A loop histidine borders a patch of leucines at the binding site of the target, an anti-sigma factor antagonist from Gammaproteobacteria. The starting design was a 69-residue helical minibinder.

Target sequence: MKPMMYTLNNWQVVTLTGELDALFVSEHRDVFETLAVRESSVLADLSEVHFIDSSGIGALVFLYKRLKAKNYDLALICDNGQPRELLKLLHIDNTLHCYSSLKEFIMANNE

Starting binder sequence: MRREIAEILKKEARKHFEPGEEKKKKRFDELADEYANTKDPKEAYRLYRMLKQMVILLKLRPYIQSLLN

The predicted pose of the binder on its target:
């Protein structure tokens, strides 16, 4: 329910759950703002997210742009389900690094 | 009724697929057919929401791509 945040290998990890929609974005605006102003690349873990709408996509795109403006990246964990279908449909996986698991992220970002 | 809705959703989505996206189009059509055929109301609602967002985001895709560049 509440996003969990922790640091891993100089990345800020945020774990999102449930439905990433307009209500979720509104209820957790402070989390998205904290991530956007932090001096760190961000890994958004969507593995427990079952639905994303256009507001959720917008929130991720906005976060990405704010991080890139400061030379930080946004990466995603997204393995299956509706979120994976949307990321592929929108070609977001061509611009953002998408991993199937936290393990895959760790292996790719050794240390 | 769901069959009619499924065909409308396919028609709308087709307006926004590009040449070369046959796998994505086929995937959309499969989900729409599942929506039309399922007997479980909870599954039908889930599929409808998914298909609806796919159509909305297909329409927005050029804009989203411009923001990512």
């Amino acid at each position: 329910m509440k996003p969990m945040m922790y640091t891993l290998n100089n990345w800020q990890v945020v774990t999102l759950t449930g439905e990433l929609d307009a209500l979720f974005v509104s209820e957790h605006r402070d989390v998205f703002e904290t991530l956007a102003v932090r001096e760190s690349s961000v890994l958004a873990d969507l593995s427990e997210v079952h639905f994303i709408d256009s507001s959720g996509i917008g929130a991720l795109v906005f976060l990405y742009k704010r991080l890139k403006a400061k030379n930080y990246d946004l990466a995603l964990i997204c393995d299956n389900g509706q979120p994976r279908e949307l990321l592929k449909l929108l070609h977001i996986d061509n611009t953002l690094h998408c991993y199937s698991s936290l393990k895959e992220f760790i292996m790719a970002n050794n240390e | 009724m769901r069959r009619e809705i499924a065909e409308i959703l396919k028609k709308e989505a087709r307006k926004h697929f590009e040449p070369g996206e046959e796998k994505k189009k086929k995937r959309f059509d499969e989900l729409a057919d599942e929506y039309a055929n399922t007997k479980d109301p909870k599954e039908a609602y889930r599929l409808y929401r998914m298909l609806k967002q796919m159509v909305i985001l297909l329409k927005l895709r050029p804009y989203i791509q411009s923001l990512l560049n």

All structures and outcomes were computed by structure prediction, and none was measured in an assay. Each variant was made from, and compared with, the current lead, initially the starting design. Residues are the binder's unless marked as the target's.

## Variant 1: R49N, Q53K, M54W, L68Y

In helix 3, R49 formed a salt bridge with target E19, and Q53 hydrogen-bonded to the backbone of target S54. M54 lay against target L86 and L89, and L68 against target V61, Y64 and T95. The mutations were predicted to weaken binding greatly. No reliable complex emerged. Losing the salt bridge while crowding two hydrophobic contacts with larger rings may have been responsible.

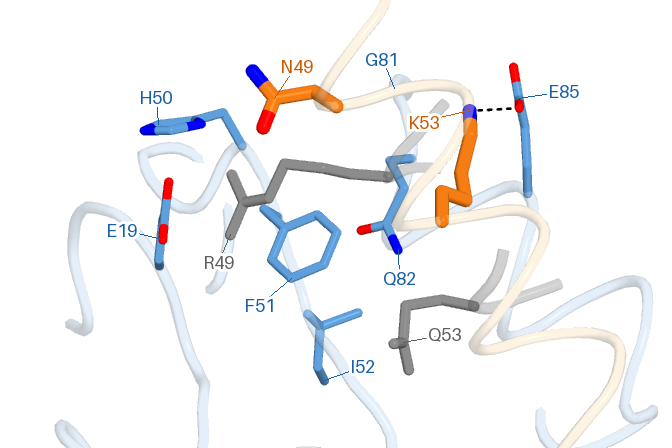
Q53K and R49N near target E19, F51 and Q82, with old side chains gray, new ones orange and target residues blue. In every panel, a dashed line is a polar contact in that particular model; some don't hold up in repeat predictions, and the text doesn't count them.

## Variant 2: F17I, R49T, M50A

Loop residue F17 rested on target L89, R49 paired with target E19, and M50 contacted target Q82 and E85. Our reading was a probable large loss in predicted affinity. I17 made no stable contact, T49 touched target F51 without the salt bridge, and A50 only grazed the surface. The smaller side chains apparently lacked the necessary reach.

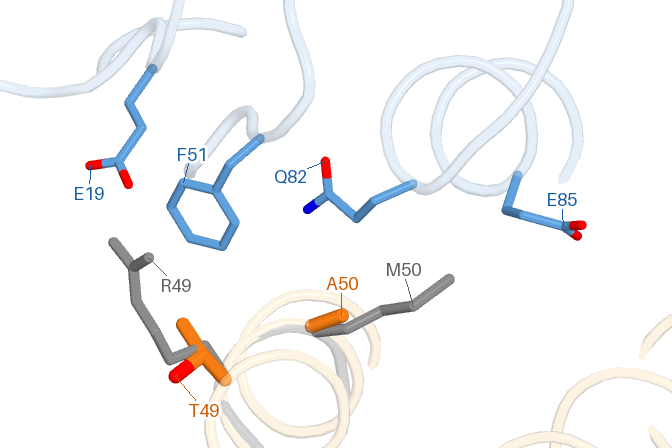
M50A and R49T beside target E19, F51, Q82 and E85.

## Variant 3: L57Q, L58F, L67N

L57 sat among target S54, I57, L86 and L90, while L58 touched target L89 and L67 touched target V61. In short, modelled binding was likely far worse. The binder could not be placed with confidence. A polar amide at 57 plausibly suited its largely hydrophobic surroundings poorly, although no mutation was isolated.

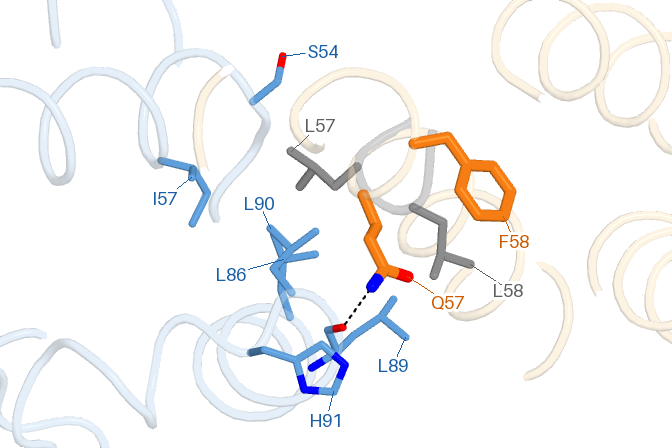
L57Q and L58F among target I57, L86, L89 and L90.

## Variant 4: Q53R, L58Q, L60E

Q53 lay against target F51 and D53 and bonded to the target S54 backbone. L58 contacted target L89, and L60 skimmed target S54. The computed effect on binding was strongly unfavorable. No dependable arrangement was found, perhaps because both leucines became polar as the hydrogen-bonding glutamine was replaced.

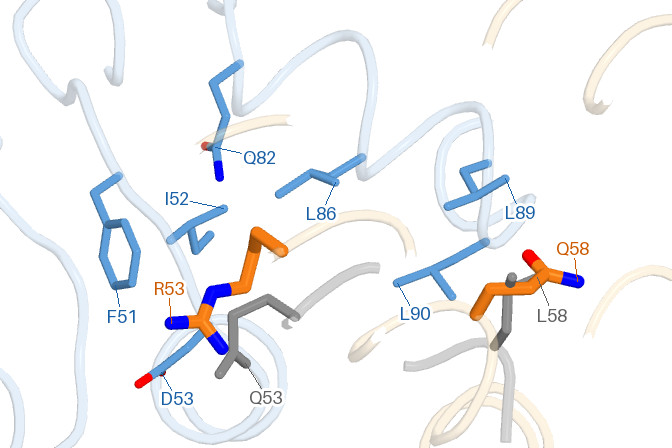
Q53R and L58Q near target F51, D53 and L89.

## Variant 5: R27K, M50N, L58Y, L67Q

R27, in helix 2, formed a salt bridge with target E85. M50 contacted target Q82 and E85, L58 target L89, and L67 target V61. The set was predicted to weaken binding sharply. Y58 kept its contact and Q67 hydrogen-bonded to target K65, but K27 disengaged and N50 made only glancing contact. Weaker coverage of target E85 may have contributed, since lysine has less reach than arginine.

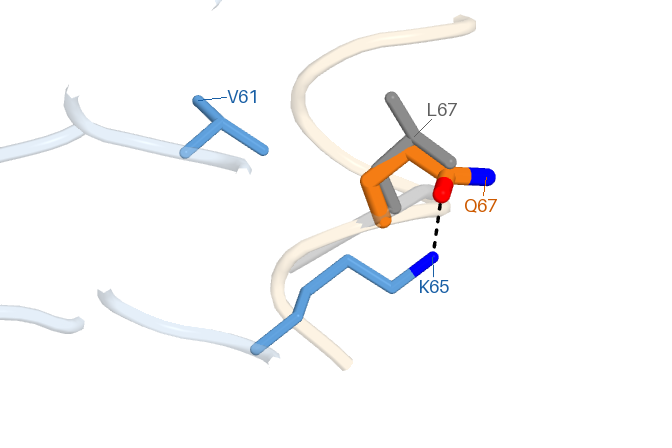
L67Q beside target V61 and K65.

## Variant 6: K24R, L57F, R61K, L67F

K24 hydrogen-bonded to target H91 and the target K88 backbone, and R61 to the target L89 backbone. L57 lay between target I57, L86 and L90, and L67 on target V61. We read the result as a probable steep drop in computed affinity. R24 kept its bonds, F57 additionally reached target D53, and F67 added target F62, while K61 lost the backbone bond. The mostly preserved contacts did not explain so large a loss, though the ring at 57 may have fitted poorly.

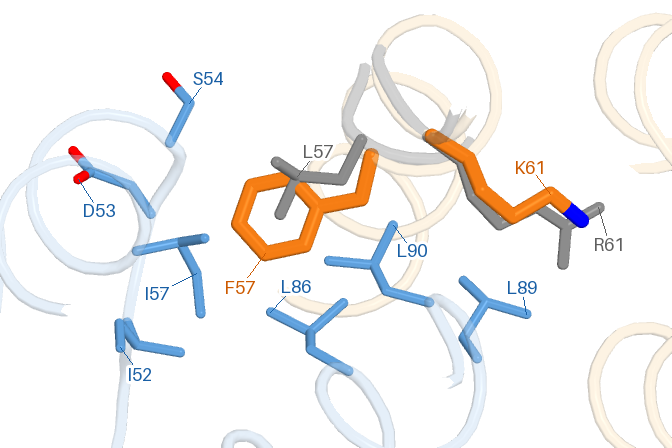
L57F and R61K near target D53, I57, L86, L89 and L90.

## Variant 7: F17L, E21I, I56V

In the binder's loop, F17 contacted target L89 and E21 hydrogen-bonded to target H91. I56 only brushed target S54. In brief, predicted binding was likely much worse. Neither L17 nor I21 held a contact, V56 stayed peripheral, and R61 lost its bond to the target L89 backbone. Release of the loop was a plausible cause, as isoleucine's side chain cannot hydrogen-bond and leucine is shorter than phenylalanine.

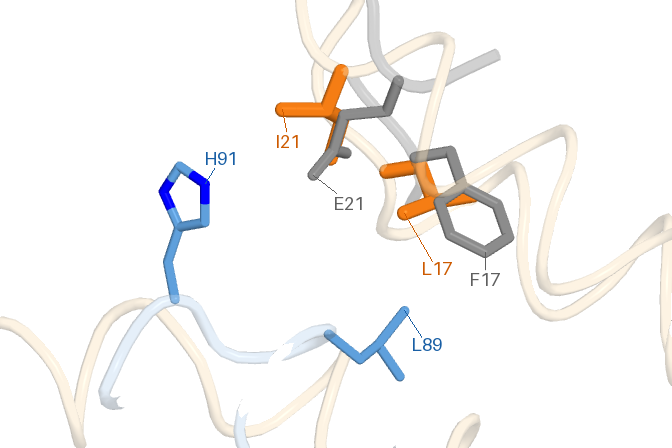
F17L and E21I beside target L89 and H91.

## Variant 8: K10I, K24Q, Y35L

K10 in helix 1 and Y35 in helix 2 had no persistent target contact, whereas K24 bonded to target H91 and the target K88 backbone. The modelled effect on binding was favorable, and the variant became the current lead. None of the new residues steadily touched the target, so their contacts did not explain the gain. The K24 bonds were evidently dispensable, and I10 and L35 may have altered the binder's own packing.

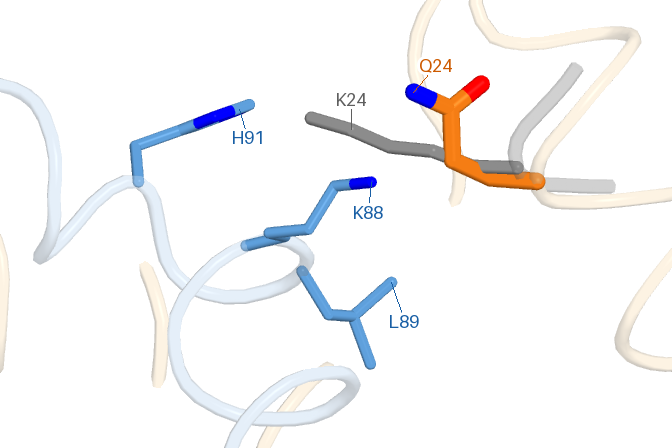
K24Q near target K88, L89 and H91.

## Variant 9: Q53H, R61V, Q65D

Q53 and Q65 hydrogen-bonded to the backbone of target S54 and L90, respectively. R61 now bonded to target H91 as well as the target L89 backbone. The mutations were predicted to weaken binding severely. No convincing complex formed. Valine and aspartate side chains cannot ordinarily donate hydrogen bonds, which may have loosened helix 3.

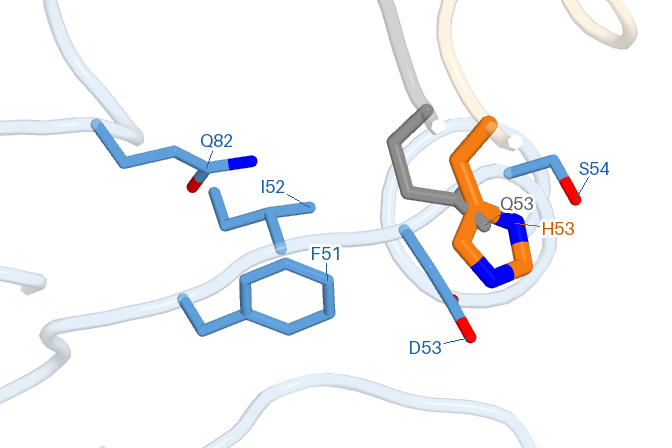
Q53H beside target F51, D53 and S54.

## Variant 10: R49Y, R61S, N69S

R49 paired with target E19, R61 contacted target L89, L90 and H91, and terminal N69 had no stable partner. Our assessment was a probable major loss in modelled affinity. Y49 hydrogen-bonded to target D53 and S61 to the target L90 backbone. These bonds apparently did not compensate for the lost salt bridge and the lost packing of residues 61 and 64 on target L90.

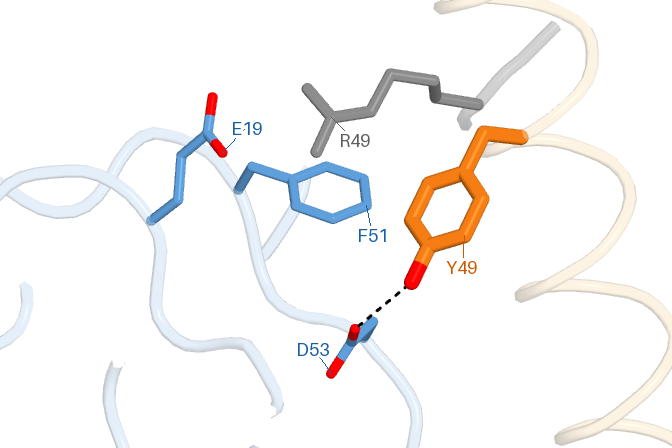
R49Y with target E19, F51 and D53.

## Variant 11: R49I, Q53Y, R61V

R49 and Q53 both lay against target F51 while making polar contacts with target E19 and S54, respectively. R61 bonded to target L89 and H91. Put briefly, computed binding was likely far poorer. The binder's position was unresolved. Removing polar anchors at several points along helix 3 probably outweighed any added hydrophobic surface.

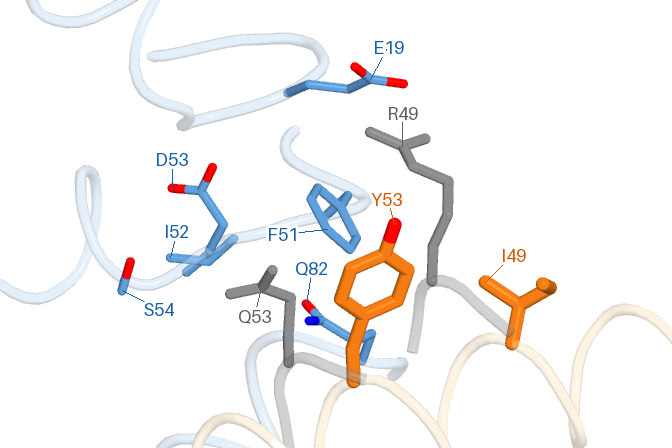
Q53Y and R49I near target E19, F51, D53 and S54.

## Variant 12: F17Y, Q65L, L67E

F17 touched target L89, Q65 bonded to the target L90 backbone, and L67 lay on target V61 and F62. The predicted effect on binding was unfavorable. Y17 and L65 made only marginal contact. E67 gained a salt bridge with target K65 but left target V61 and F62, so the combined losses may have outweighed the new charge pair.

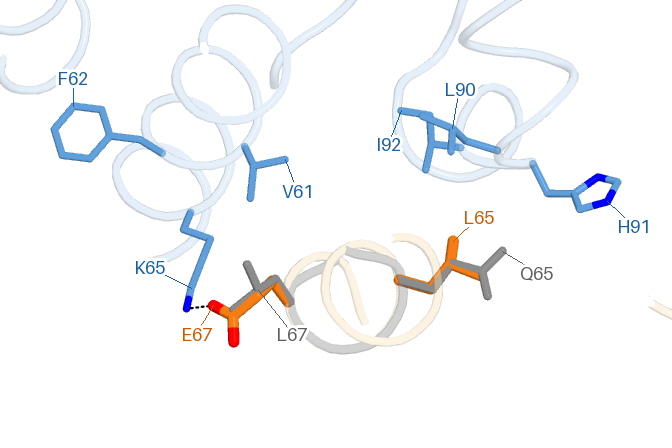
L67E and Q65L near target V61, K65, L90 and I92.

## Variant 13: E21Q, L31V, L57F

In the current lead, E21 only grazed target H91, and L31 only grazed target E85. L57 was surrounded by target S54, I57, L86 and L90. The set was predicted to weaken binding substantially. Q21 remained marginal, V31 lost contact, and F57 again extended to target D53. This repeat of variant 6 suggested that phenylalanine was too bulky here, although L57F was never tested alone.

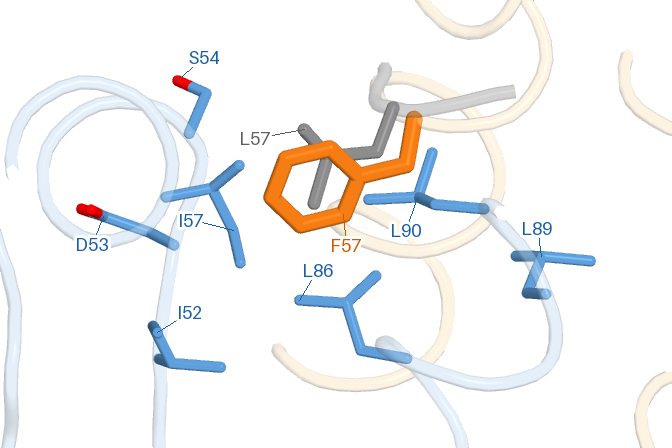
L57F among target D53, S54, I57, L86 and L90.

## Variant 14: E21A, M54Q, R61I

E21 lightly touched target H91, and M54 contacted target L86 and L89. R61 lay on target L90 and bonded to target L89 and H91. We judged this a probable large decline in predicted affinity. A21 disengaged, Q54 retained only target L89, and I61 retained only target L90. A polar residue against the leucines and a short, uncharged one at 61 may both have been costly.

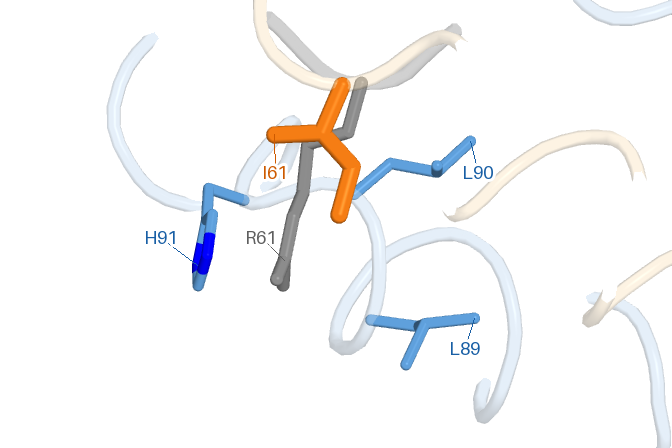
R61I beside target L89, L90 and H91.

## Variant 15: D29E, I56V, R61K

D29 in helix 2 had no lasting target contact, I56 skimmed target S54, and R61 contacted target L89, L90 and H91. In short, modelled binding was likely better, and this variant became the current lead. E29 stayed clear and V56 stayed peripheral. K61 kept only the packing on target L90, so the arginine's hydrogen bonds were not essential. E21 and Q24 settled against target H91, and Q24 also against target L89, which possibly explained the gain. R61K and I56V were thus unlikely to account by themselves for the losses in variants 6 and 7.

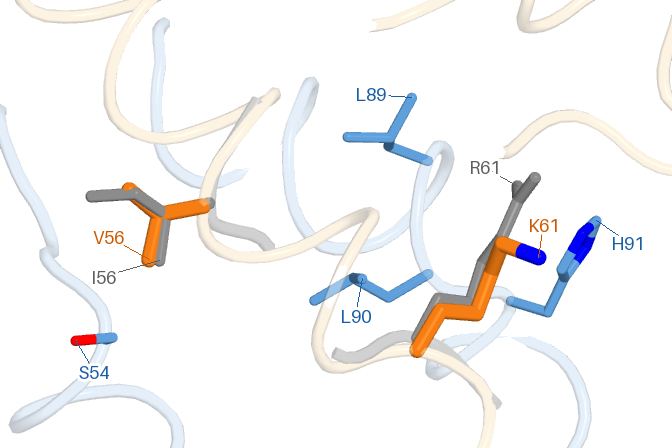
R61K and I56V near target S54, L89, L90 and H91.

## Variant 16: R49I, V56K, Q65I

R49 paired with target E19 and rested on target F51. V56 only brushed target S54, and Q65 now only brushed target L90 and H91. The computed effect on binding was highly unfavorable. I49 kept target F51 but lost the salt bridge, while K56 and I65 remained marginal. The missing charge pair was the likeliest reason, consistent with every other replacement of R49.

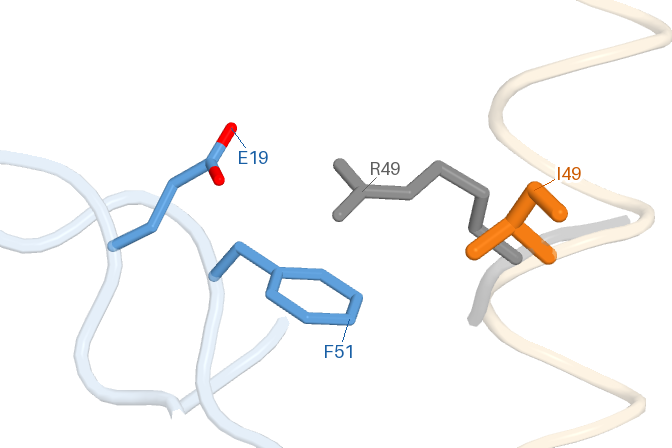
R49I beside target E19 and F51.

## Variant 17: F17W, L57P, L68M

F17 contacted target L89, L57 occupied the center of the hydrophobic patch, and L68 lay against target V61, Y64, I92 and T95. The mutations were predicted to weaken binding drastically. No trustworthy complex was obtained. Proline lacks a backbone amide hydrogen and probably distorted helix 3, obscuring any effect of the other mutations.

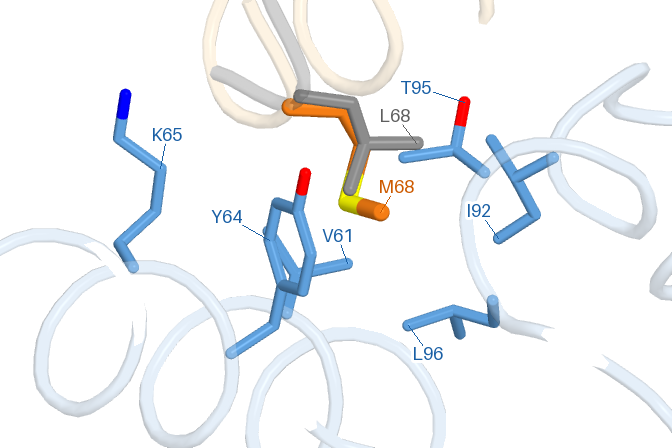
L68M near target V61, Y64, I92 and T95.

## Variant 18: L31F, V56P, L60F

L31 made slight contact with target E85, as did V56 and L60 with target S54. Our reading was a probable heavy loss in computed affinity. F31 lay against target E85, but P56 and F60 lost contact. Q53 also lost its bond to the target S54 backbone, and L57 separated from target I57, suggesting that proline had disturbed the helix.

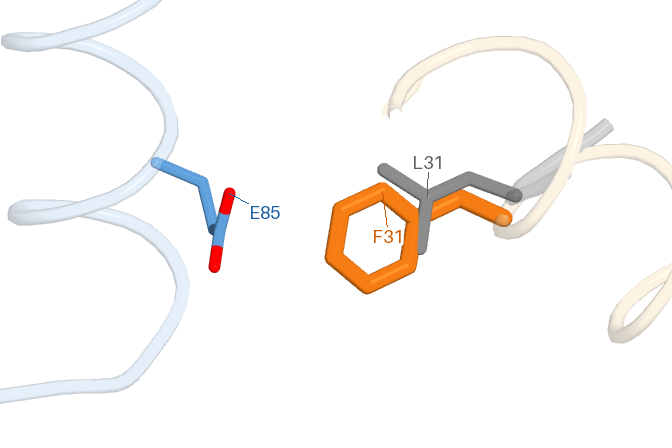
L31F beside target E85.

## Variant 19: I5L, F28V, V56I, L67D

I5 in helix 1 and F28 in helix 2 made no stable target contact, and V56 grazed target S54. L67 lay on target V61 and K65, with a backbone hydrogen bond to the latter. In brief, predicted binding was likely better, and the variant became the current lead. L5 stayed clear, V28 brushed target L89, and I56 restored the original residue. D67 exchanged the backbone bond for a salt bridge with target K65 and, unlike E67 in variant 12, kept contact with target V61. That combination may have helped, though it was not isolated.

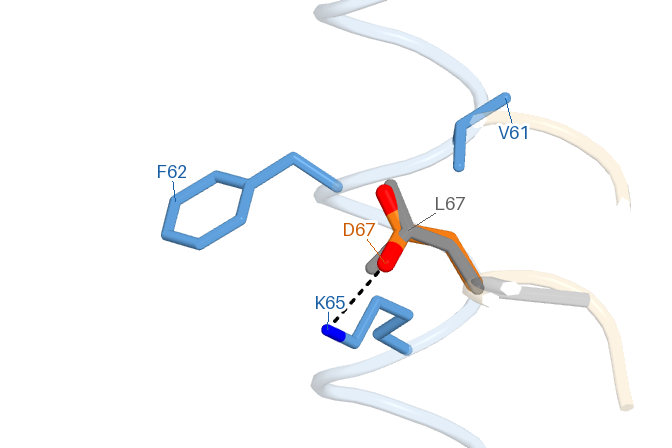
L67D beside target V61, F62 and K65.

## Final design and requirements of the target

Variant 19 was the best design overall, with a confidently modelled interface and predicted binding far better than the start. It carried I5L, K10I, K24Q, F28V, D29E, Y35L, R61K and L67D.

Final binder sequence: MRRELAEILIKEARKHFEPGEEKQKKRVEELADELANTKDPKEAYRLYRMLKQMVILLKLKPYIQSDLN

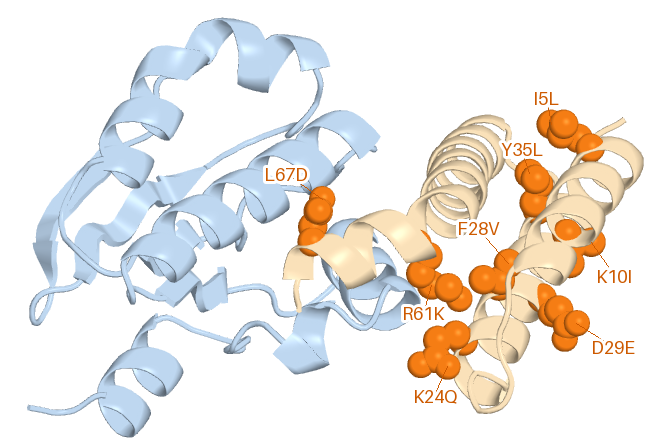
The final complex, with the target pale blue, the binder pale orange and side chains that differ from the start as orange spheres.

Because mutations always came in groups, the preferences at single positions remained inferences. The predictions favored an unbroken helix 3 with flexible hydrophobic side chains against target I57, L86, L89 and L90, supplied by L57, M54, L58 and I64. F17 covered target L89 from the loop, M50 lay over target Q82 and E85, and L68 covered target V61, Y64, I92 and T95.

Around this core, the predictions favored complementary charges: R49 for target E19, R27 for target E85 and a short acidic residue at 67 for target K65. They also favored glutamine at 53 for the target S54 backbone, E21 and Q24 beside target H91, and a long basic side chain at 61 over target L90.

The changes to avoid, on these predictions, were proline in helix 3, aromatic or polar replacements at 54, 57 and 58, short side chains at 50 and 61, and loss of F17, R49 or Q53.